The target was a 3D domain-containing protein from Listeria: MQVNTEKINKTRDIKKSENSAENDWQTGEFTAYYPANNALQGGTVTAKGDNLCDSLYYHGYQIVAAPPEIPFDTILEIEVDGQVIKAIVRDRGGAIKGNKFDIAMSNKANAYEFGRKNGRWRIVE

The starting binder was an antibody Fv: VH: QVQLQQSGTELMRPGASVKISCKAFGYDFTRRSINWMKQRPGQGLDWIGYIIPKYDQATNNRKFKGKATLTVDRSSSTAYMELSSLTSEDSAVYYCARLELLTRYFDYWGQGTLVTVSA VL: DIVLTQSPTYLAVSLGQRATISCRASESVSEADYHWMHWYQQKPGQPPKLLIYRASNLESGIPARFSGSGSRTDFTLTINPVETDDVATYYCQQGYTNPLTFGSGTKLEIK

Predicted starting complex, target first:
Amino acid sequence: MQVNTEKINKTRDIKKSENSAENDWQTGEFTAYYPANNALQGGTVTAKGDNLCDSLYYHGYQIVAAPPEIPFDTILEIEVDGQVIKAIVRDRGGAIKGNKFDIAMSNKANAYEFGRKNGRWRIVE
Amino acid sequence: QVQLQQSGTELMRPGASVKISCKAFGYDFTRRSINWMKQRPGQGLDWIGYIIPKYDQATNNRKFKGKATLTVDRSSSTAYMELSSLTSEDSAVYYCARLELLTRYFDYWGQGTLVTVSA
Amino acid sequence: DIVLTQSPTYLAVSLGQRATISCRASESVSEADYHWMHWYQQKPGQPPKLLIYRASNLESGIPARFSGSGSRTDFTLTINPVETDDVATYYCQQGYTNPLTFGSGTKLEIK
């Protein structure tokens, strides 16, 4: 998908704003997903091999899927619904591009209730 | 303007512990990780892990779990690494460094701390 | 873990000639146009100094005789022409996934 190349380039320019790097919040769209506890998908495992049925967290950070221009193991802060979560990029998704992120949640009900929301994100590590 | 200043050379005996400091200047210490690397003479660099001061939360390379403990003192903008149960294999220069966001290269390095462990 | 294999381990080059250093990753460190491979120069008693980031981008303040290229698993640092100030050890480093890893190094000397 070639959508929002300029926005992606702006996100990638964090290095060039080193002396003013605090509070580099970017807007984003957030959805949620959950481990399918069935053999048909085999999809309880993230791109990096985490079993979401065992934990939604990796080293204390909540697992998310992020666009490919954000490398694996990047630590993010995500602000949505007035809450800030600490997240780590462990996964990818075909629809997860641009400034879209998918947050791992425990079950279908939680993911459905979360829905699709606008919020903010920034890289911490 | 950004600077990382490490503590000085340590001469240690086997079985002891040593704590190395890395004081940060010129940026918001709490918002960026401090990473640690080990370099033995004639060998490359091994990534030990990092700590994010805002969370006081460390993540270690599995190779160094139980060997290296990473901590911070946010009030003094200082990160620490403690090496336990020292052996001659721990003799190395240790660096702290800051990871550049997104690109994930190390943009600023401390000057290095030599640790020598001799029987 | 992504293993980075540098070649050659030692490189002797005549002053004014071209030096070429290779770094091969055990797995891709690229997605699309993004290459999380970086190059450093290290002189004795000093920390590494960044030369090239994301395979081909020259760091500010680094002479234009340094250049980088490559993608996925195969990356190259080129120094052309080699000058006396370039006597150092060179390392590649991947930022793609944890654990972050470095190549074993290439020591450049003048013949």
């Amino acid at each position: 998908m070639q959508v929002n190349t300029e926005k992606i380039n702006k996100t990638r320019d964090i290095k060039k704003s080193e002396n003013s790097a605090e509070n580099d919040w970017q807007t984003g769209e957030f959805t949620a997903y959950y481990p399918a506890n069935n053999a048909l998908q085999g999809g309880t495992v993230t791109a990096k091999g985490d079993n979401l049925c065992d934990s939604l967290y990796y080293h204390g950070y909540q697992i998310v899927a992020a666009p490919p221009e954000i490398p694996f193991d990047t630590i993010l802060e995500i602000e949505v619904d007035g809450q800030v979560i600490k997240a780590i990029v462990r996964d990818r998704g075909g629809a997860i591009k641009g400034n879209k992120f998918d947050i791992a949640m425990s079950n279908k009900a939680n993911a459905y209730e979360f829905g699709r929301k606008n919020g903010r994100w920034r890289i911490v590590e | 303007q950004v600077q990382l200043q490490q503590s000085g050379t340590e001469l240690m005996r086997p079985g002891a512990s040593v704590k190395i400091s890395c004081k940060a200047f010129g940026y918001d210490f709490t918002r960026r990780s401090i990473n640690w690397m080990k370099q033995r003479p004639g060998q490359g660099l091994d990534w030990i892990g990092y700590i994010i001061p805002k969370y006081d939360q460390a993540t270690n390379n599995r190779k160094f779990k139980g060997k290296a403990t990473l901590t911070v003192d946010r009030s003094s903008s200082t990160a620490y690494m403690e090496l336990s149960s020292l052996t001659s294999e721990d003799s190395a220069v240790y660096y702290c460094a800051r990871l550049e966001l997104l690109t994930r290269y190390f943009d600023y390095w401390g000057q290095g701390t030599l640790v020598t462990v001799s029987a | 873990d992504i293993v980075l294999t540098q070649s050659p381990t030692y490189l002797a080059v005549s002053l004014g000639q071209r030096a070429t250093i290779s770094c091969r990753a055990s797995e891709s460190v690229s997605e699309a146009d993004y290459h999380w491979m970086h190059w450093y120069q290290q002189k004795p008693g000093q920390p590494p100094k960044l030369l090239i980031y994301r395979a081909s981008n020259l760091e500010s303040g680094i002479p234009a005789r340094f250049s980088g290229s490559g993608s996925r698993t195969d990356f190259t640092l080129t120094i052309n022409p080699v000058e006396t100030d370039d006597v150092a050890t060179y390392y590649c480093q991947q930022g793609y996934t944890n654990p972050l890893t470095f190549g074993s190094g290439t020591k450049l000397e003048i013949k």

The site was largely acidic. VH lay across the target's Tyr61, Glu77, Lys86 and the C-terminal stretch from Arg122 to Glu125, while VL covered Pro68 to Asp73. Numbering is sequential along each chain, and residues without a VH or VL label belong to the target. All structures and binding changes were computed, not measured.

The first candidate, VH Leu101Lys, gained predicted affinity. In CDR-H3, the leucine had rested against Ile123, Val124 and Glu125. In a shifted pose, lysine kept the Ile123 contact and hydrogen-bonded to its backbone. A long, positive side chain probably suited this acidic neighbourhood, and it was carried forward.

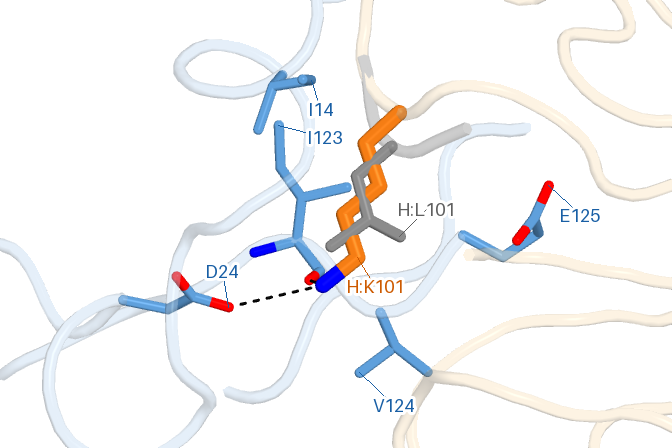
VH Leu101Lys near Asp24 and Ile123 to Glu125, with the old side chain gray, the new one orange and target residues blue. Throughout, dashed lines are the polar contacts of just the one model drawn; a bond that most other predictions lack is treated as absent in the text.

Modelled affinity after VH Asp28Ile + Gln57Met + Leu102Gly stood above that of the best design so far. The isoleucine reached Ala21, methionine traded glutamine's hydrogen bonds for packing against Gly60, Tyr61 and Lys86, and glycine gave up leucine's packing against Ile70 and Ile123. The pose moved, and VH Arg104 found the Asp73 backbone. Shedding negative charge or CDR-H3 bulk may have helped, but neither was tested alone. All three mutations stayed.

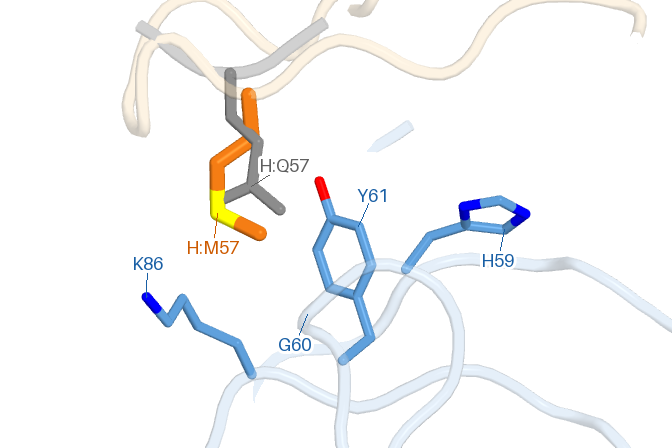
VH Gln57Met beside His59, Gly60, Tyr61 and Lys86.

Versus that design, VH Lys54Arg + VH Tyr55Leu + VL Gly95His was predicted to bind worse. In CDR-H2, arginine preserved the Glu77 salt bridge, but leucine lost tyrosine's hydrogen bond and packing with that glutamate. The histidine only grazed Pro71. A looser hold on Glu77 was a plausible cause, although the pose also shifted.

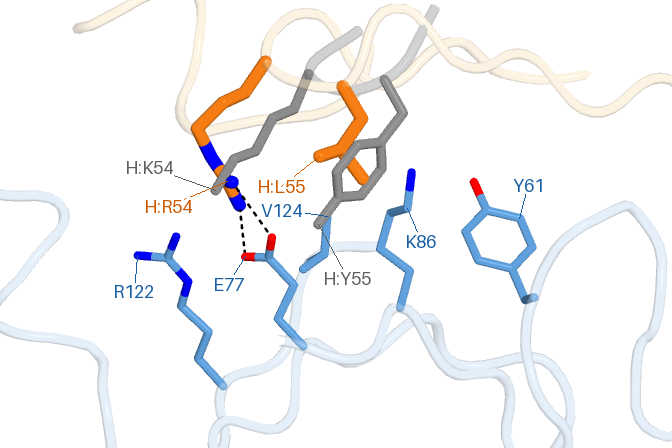
VH Lys54Arg + Tyr55Leu near Glu77, Lys86 and Arg122.

With VH Met57Tyr + VH Lys101Leu + VH Gly102Leu + VL Ala32Gly, computed binding deteriorated sharply. The complex could not be placed reliably, so there were no new contacts to read. Restoring both CDR-H3 leucines removed a lysine that by then also paired with Asp24, but the blame could not be apportioned.

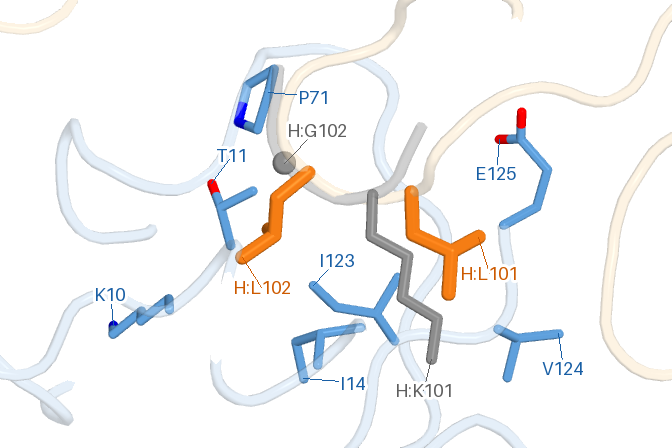
VH Lys101Leu + Gly102Leu with Ile14, Pro71 and Ile123 to Glu125.

For VL Glu59Ala, predicted binding was essentially unchanged. This CDR-L2 glutamate had paired with Lys15 at the start but no longer had a steady partner, and alanine found none. The mutation was not kept.

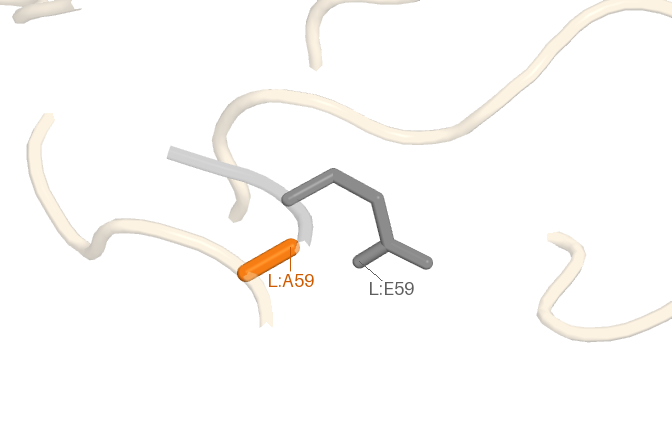
VL Glu59Ala, with no target residue close enough to draw.

The VL Asn98Ser candidate lost modelled affinity. Serine retained this CDR-L3 position's backbone hydrogen bond and packing with Asp73, so the local contacts did not explain the loss. It may have been indirect, since VH Arg104 lost its bond to the Asp73 backbone and VH Met57 left Lys86.

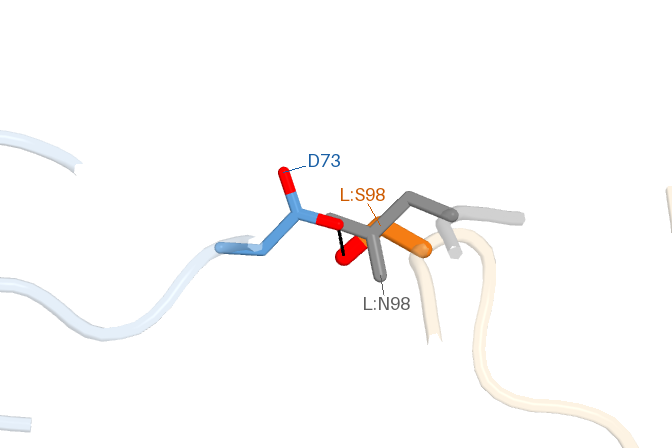
VL Asn98Ser beside Asp73.

Predicted affinity after VL Asn98Thr stood below that of the best design so far. Threonine kept the same contacts and even added a hydrogen bond to Asp73. As with serine, however, VH Met57 came away from Lys86, suggesting that asparagine helped seat the wider interface.

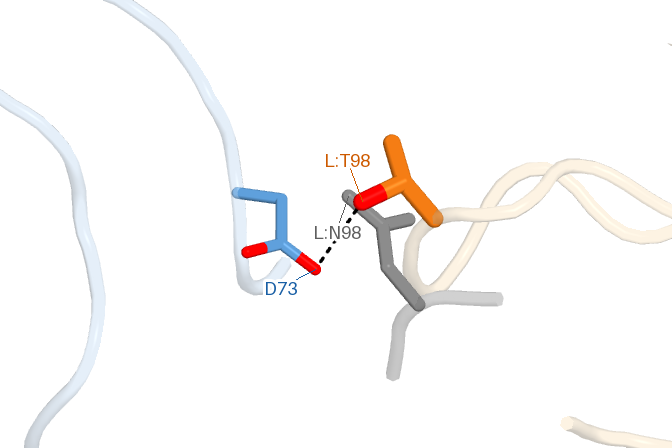
VL Asn98Thr beside Asp73.

Against the best design so far, VH Ser33Ile + Ile52Met + Glu100Lys + Thr103Val was expected to bind better. Serine had touched only Glu125; in a shifted pose, isoleucine also reached Ile75 and made a backbone-to-backbone hydrogen bond with Val124. The methionine settled against Val124, and VH Arg32 bonded to the Glu125 backbone. Neither CDR-H3 mutation made steady contact, though replacing glutamate with lysine may have suited the acidic surface at a distance. Closer pairing with the target's last residues was a reasonable explanation, and the four mutations went forward together.

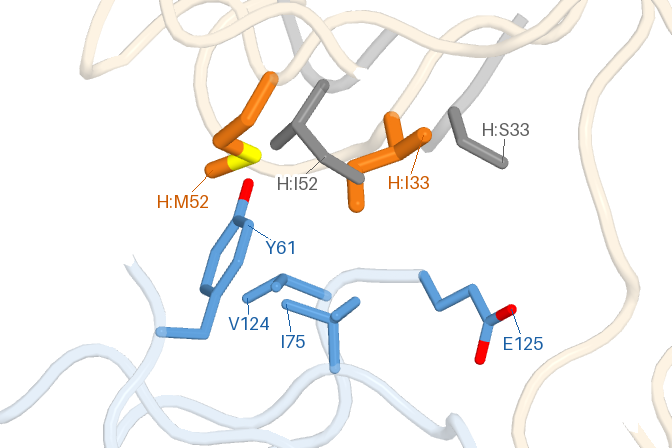
VH Ser33Ile + Ile52Met near Tyr61, Ile75, Val124 and Glu125.

With VH Tyr55Asn, computed binding deteriorated from that new level. Asparagine still touched Lys86 but lost both the hydrogen bond and the packing with Glu77. Leucine had lost the same contacts, so the position seemed to need tyrosine's combination of reach, ring and hydroxyl.

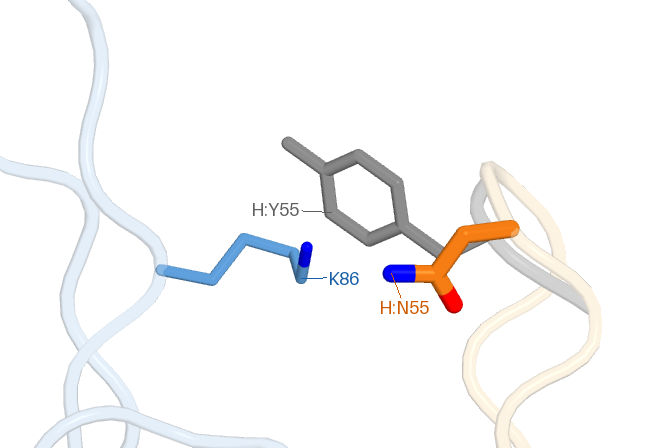
VH Tyr55Asn beside Lys86, with the old binder laid onto the new pose.

For VH Arg31Lys + VH Gly102Arg + VL Gly95Ala + VL Asn98Ala, predicted binding fell steeply, and no dependable pose emerged. VH Arg31 had formed a salt bridge with Asp24, and both glycines had sat at the edge of Pro71. Crowding there was possible, as was a cost from replacing VL Asn98 again.

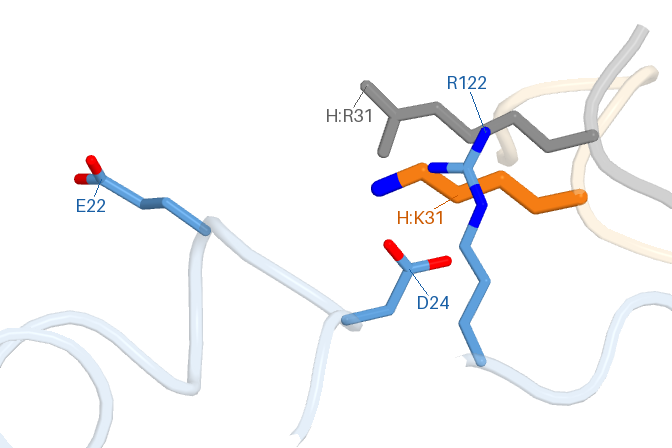
VH Arg31Lys near Glu22, Asp24 and Arg122, with the variant laid onto the earlier design's pose.

The VH Tyr50Val + VH Leu99Gly + VL Gly95Pro candidate lost a great deal of predicted affinity. Valine gave up tyrosine's contact with Tyr61, and glycine gave up leucine's with Glu125. Proline merely brushed Pro71 and Phe72. The smaller VH residues probably left gaps, and proline may have strained CDR-L3.

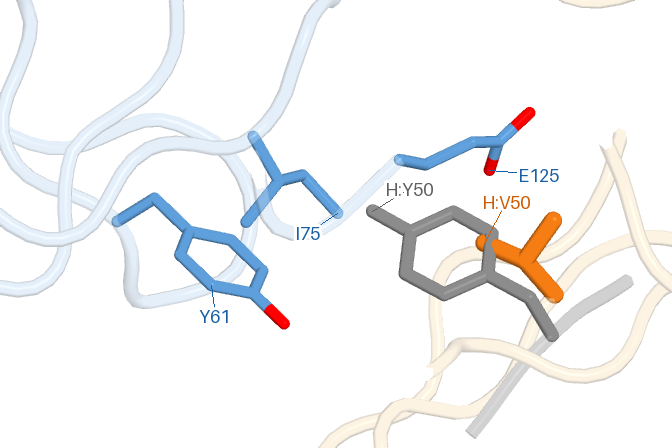
VH Tyr50Val near Tyr61, Ile75 and Glu125.

Modelled affinity after VH Arg31Val + Arg32Leu + Ile33Tyr + Gly102His stood far below that of the best design so far. Without a trustworthy pose, the cause remained uncertain. The mutations stripped CDR-H1 of the arginines that had engaged Asp24 and Glu125, and introduced two rings where there may have been little room.

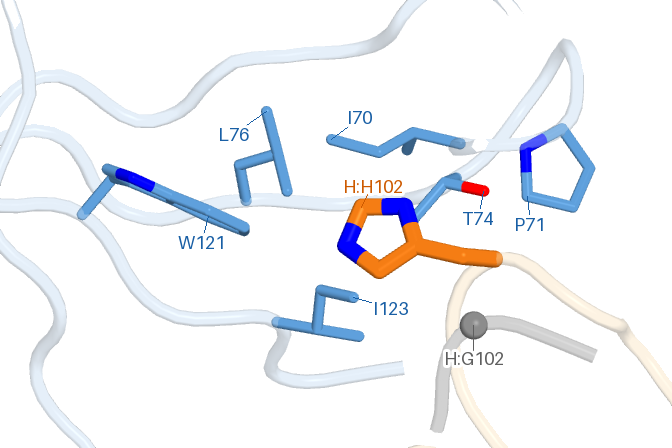
VH Gly102His near Ile70, Pro71 and Ile123, with the variant laid onto the earlier design's pose.

Versus the best design so far, VH Met57Asn was predicted to bind about equally well. Asparagine stayed against Tyr61 and exchanged the Gly60 and Lys86 contacts for a hydrogen bond to the His59 backbone, like that of the original glutamine. The trade appeared even, and methionine was retained.

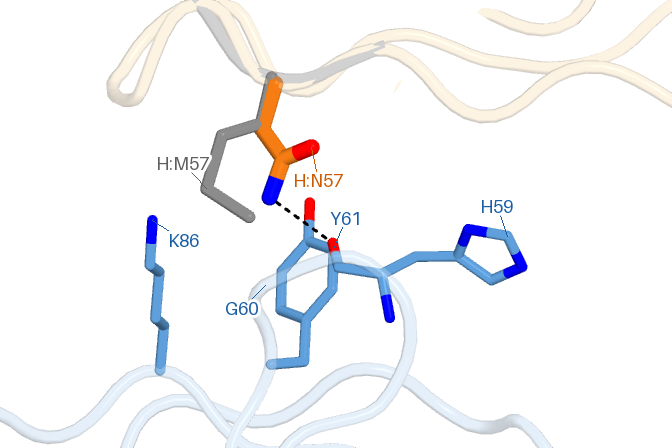
VH Met57Asn near His59, Gly60, Tyr61 and Lys86, with the old binder laid onto the new pose.

With VH Gly102Ser + VL Tyr34Leu + VL Trp36Phe + VL Thr97Asp, computed binding deteriorated severely, and the pose was too uncertain to interpret. The original CDR-L1 aromatics had covered Pro68, Glu69 and Pro71, while the threonine had hydrogen-bonded to Lys48 and Asp73. Reduced packing and a new negative charge near Asp73 could both have contributed.

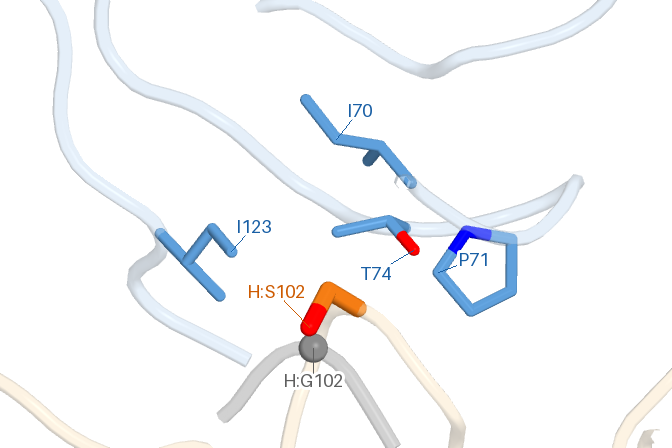
VH Gly102Ser near Ile70, Pro71, Thr74 and Ile123, with the variant laid onto the earlier design's pose.

The best design overall carried VH Asp28Ile + Ser33Ile + Ile52Met + Gln57Met + Glu100Lys + Leu101Lys + Leu102Gly + Thr103Val, with VL unchanged. Its interface was modelled with confidence, and it was predicted to bind far better than the start.

Its sequence was: VH: QVQLQQSGTELMRPGASVKISCKAFGYIFTRRIINWMKQRPGQGLDWIGYIMPKYDMATNNRKFKGKATLTVDRSSSTAYMELSSLTSEDSAVYYCARLKKGVRYFDYWGQGTLVTVSA VL: DIVLTQSPTYLAVSLGQRATISCRASESVSEADYHWMHWYQQKPGQPPKLLIYRASNLESGIPARFSGSGSRTDFTLTINPVETDDVATYYCQQGYTNPLTFGSGTKLEIK

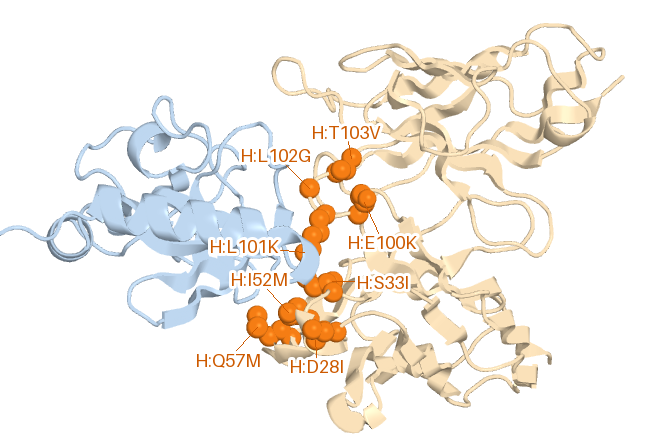
The final complex, with the target pale blue, the binder pale orange and side chains that differ from the start as orange spheres.

Taken together, the predictions favored a binder that met the target's acids with positive side chains: VH Arg31 and VH Lys101 at Asp24, VH Lys54 at Glu77, and VH Arg104 at Glu125. They favored hydrophobic packing around Val124 and Glu125 from VH Ile33, VH Met52 and VH Leu99, supported by hydrogen bonds from CDR-H1 to the target backbone. VH Tyr55 suited Glu77 and VH Tyr50 lay against Tyr61, while VH position 57 accepted methionine or asparagine. Along Pro68 to Asp73, the preferred design kept its VL aromatics and the neutral, polar VL Thr97 and VL Asn98.

The clearest things to avoid, each tested alone, were asparagine in place of VH Tyr55 and serine or threonine in place of VL Asn98. Every candidate that replaced VH Gly102 or VL Gly95 also fared worse in the predictions, but always alongside other mutations, so the case for keeping those glycines was only suggestive.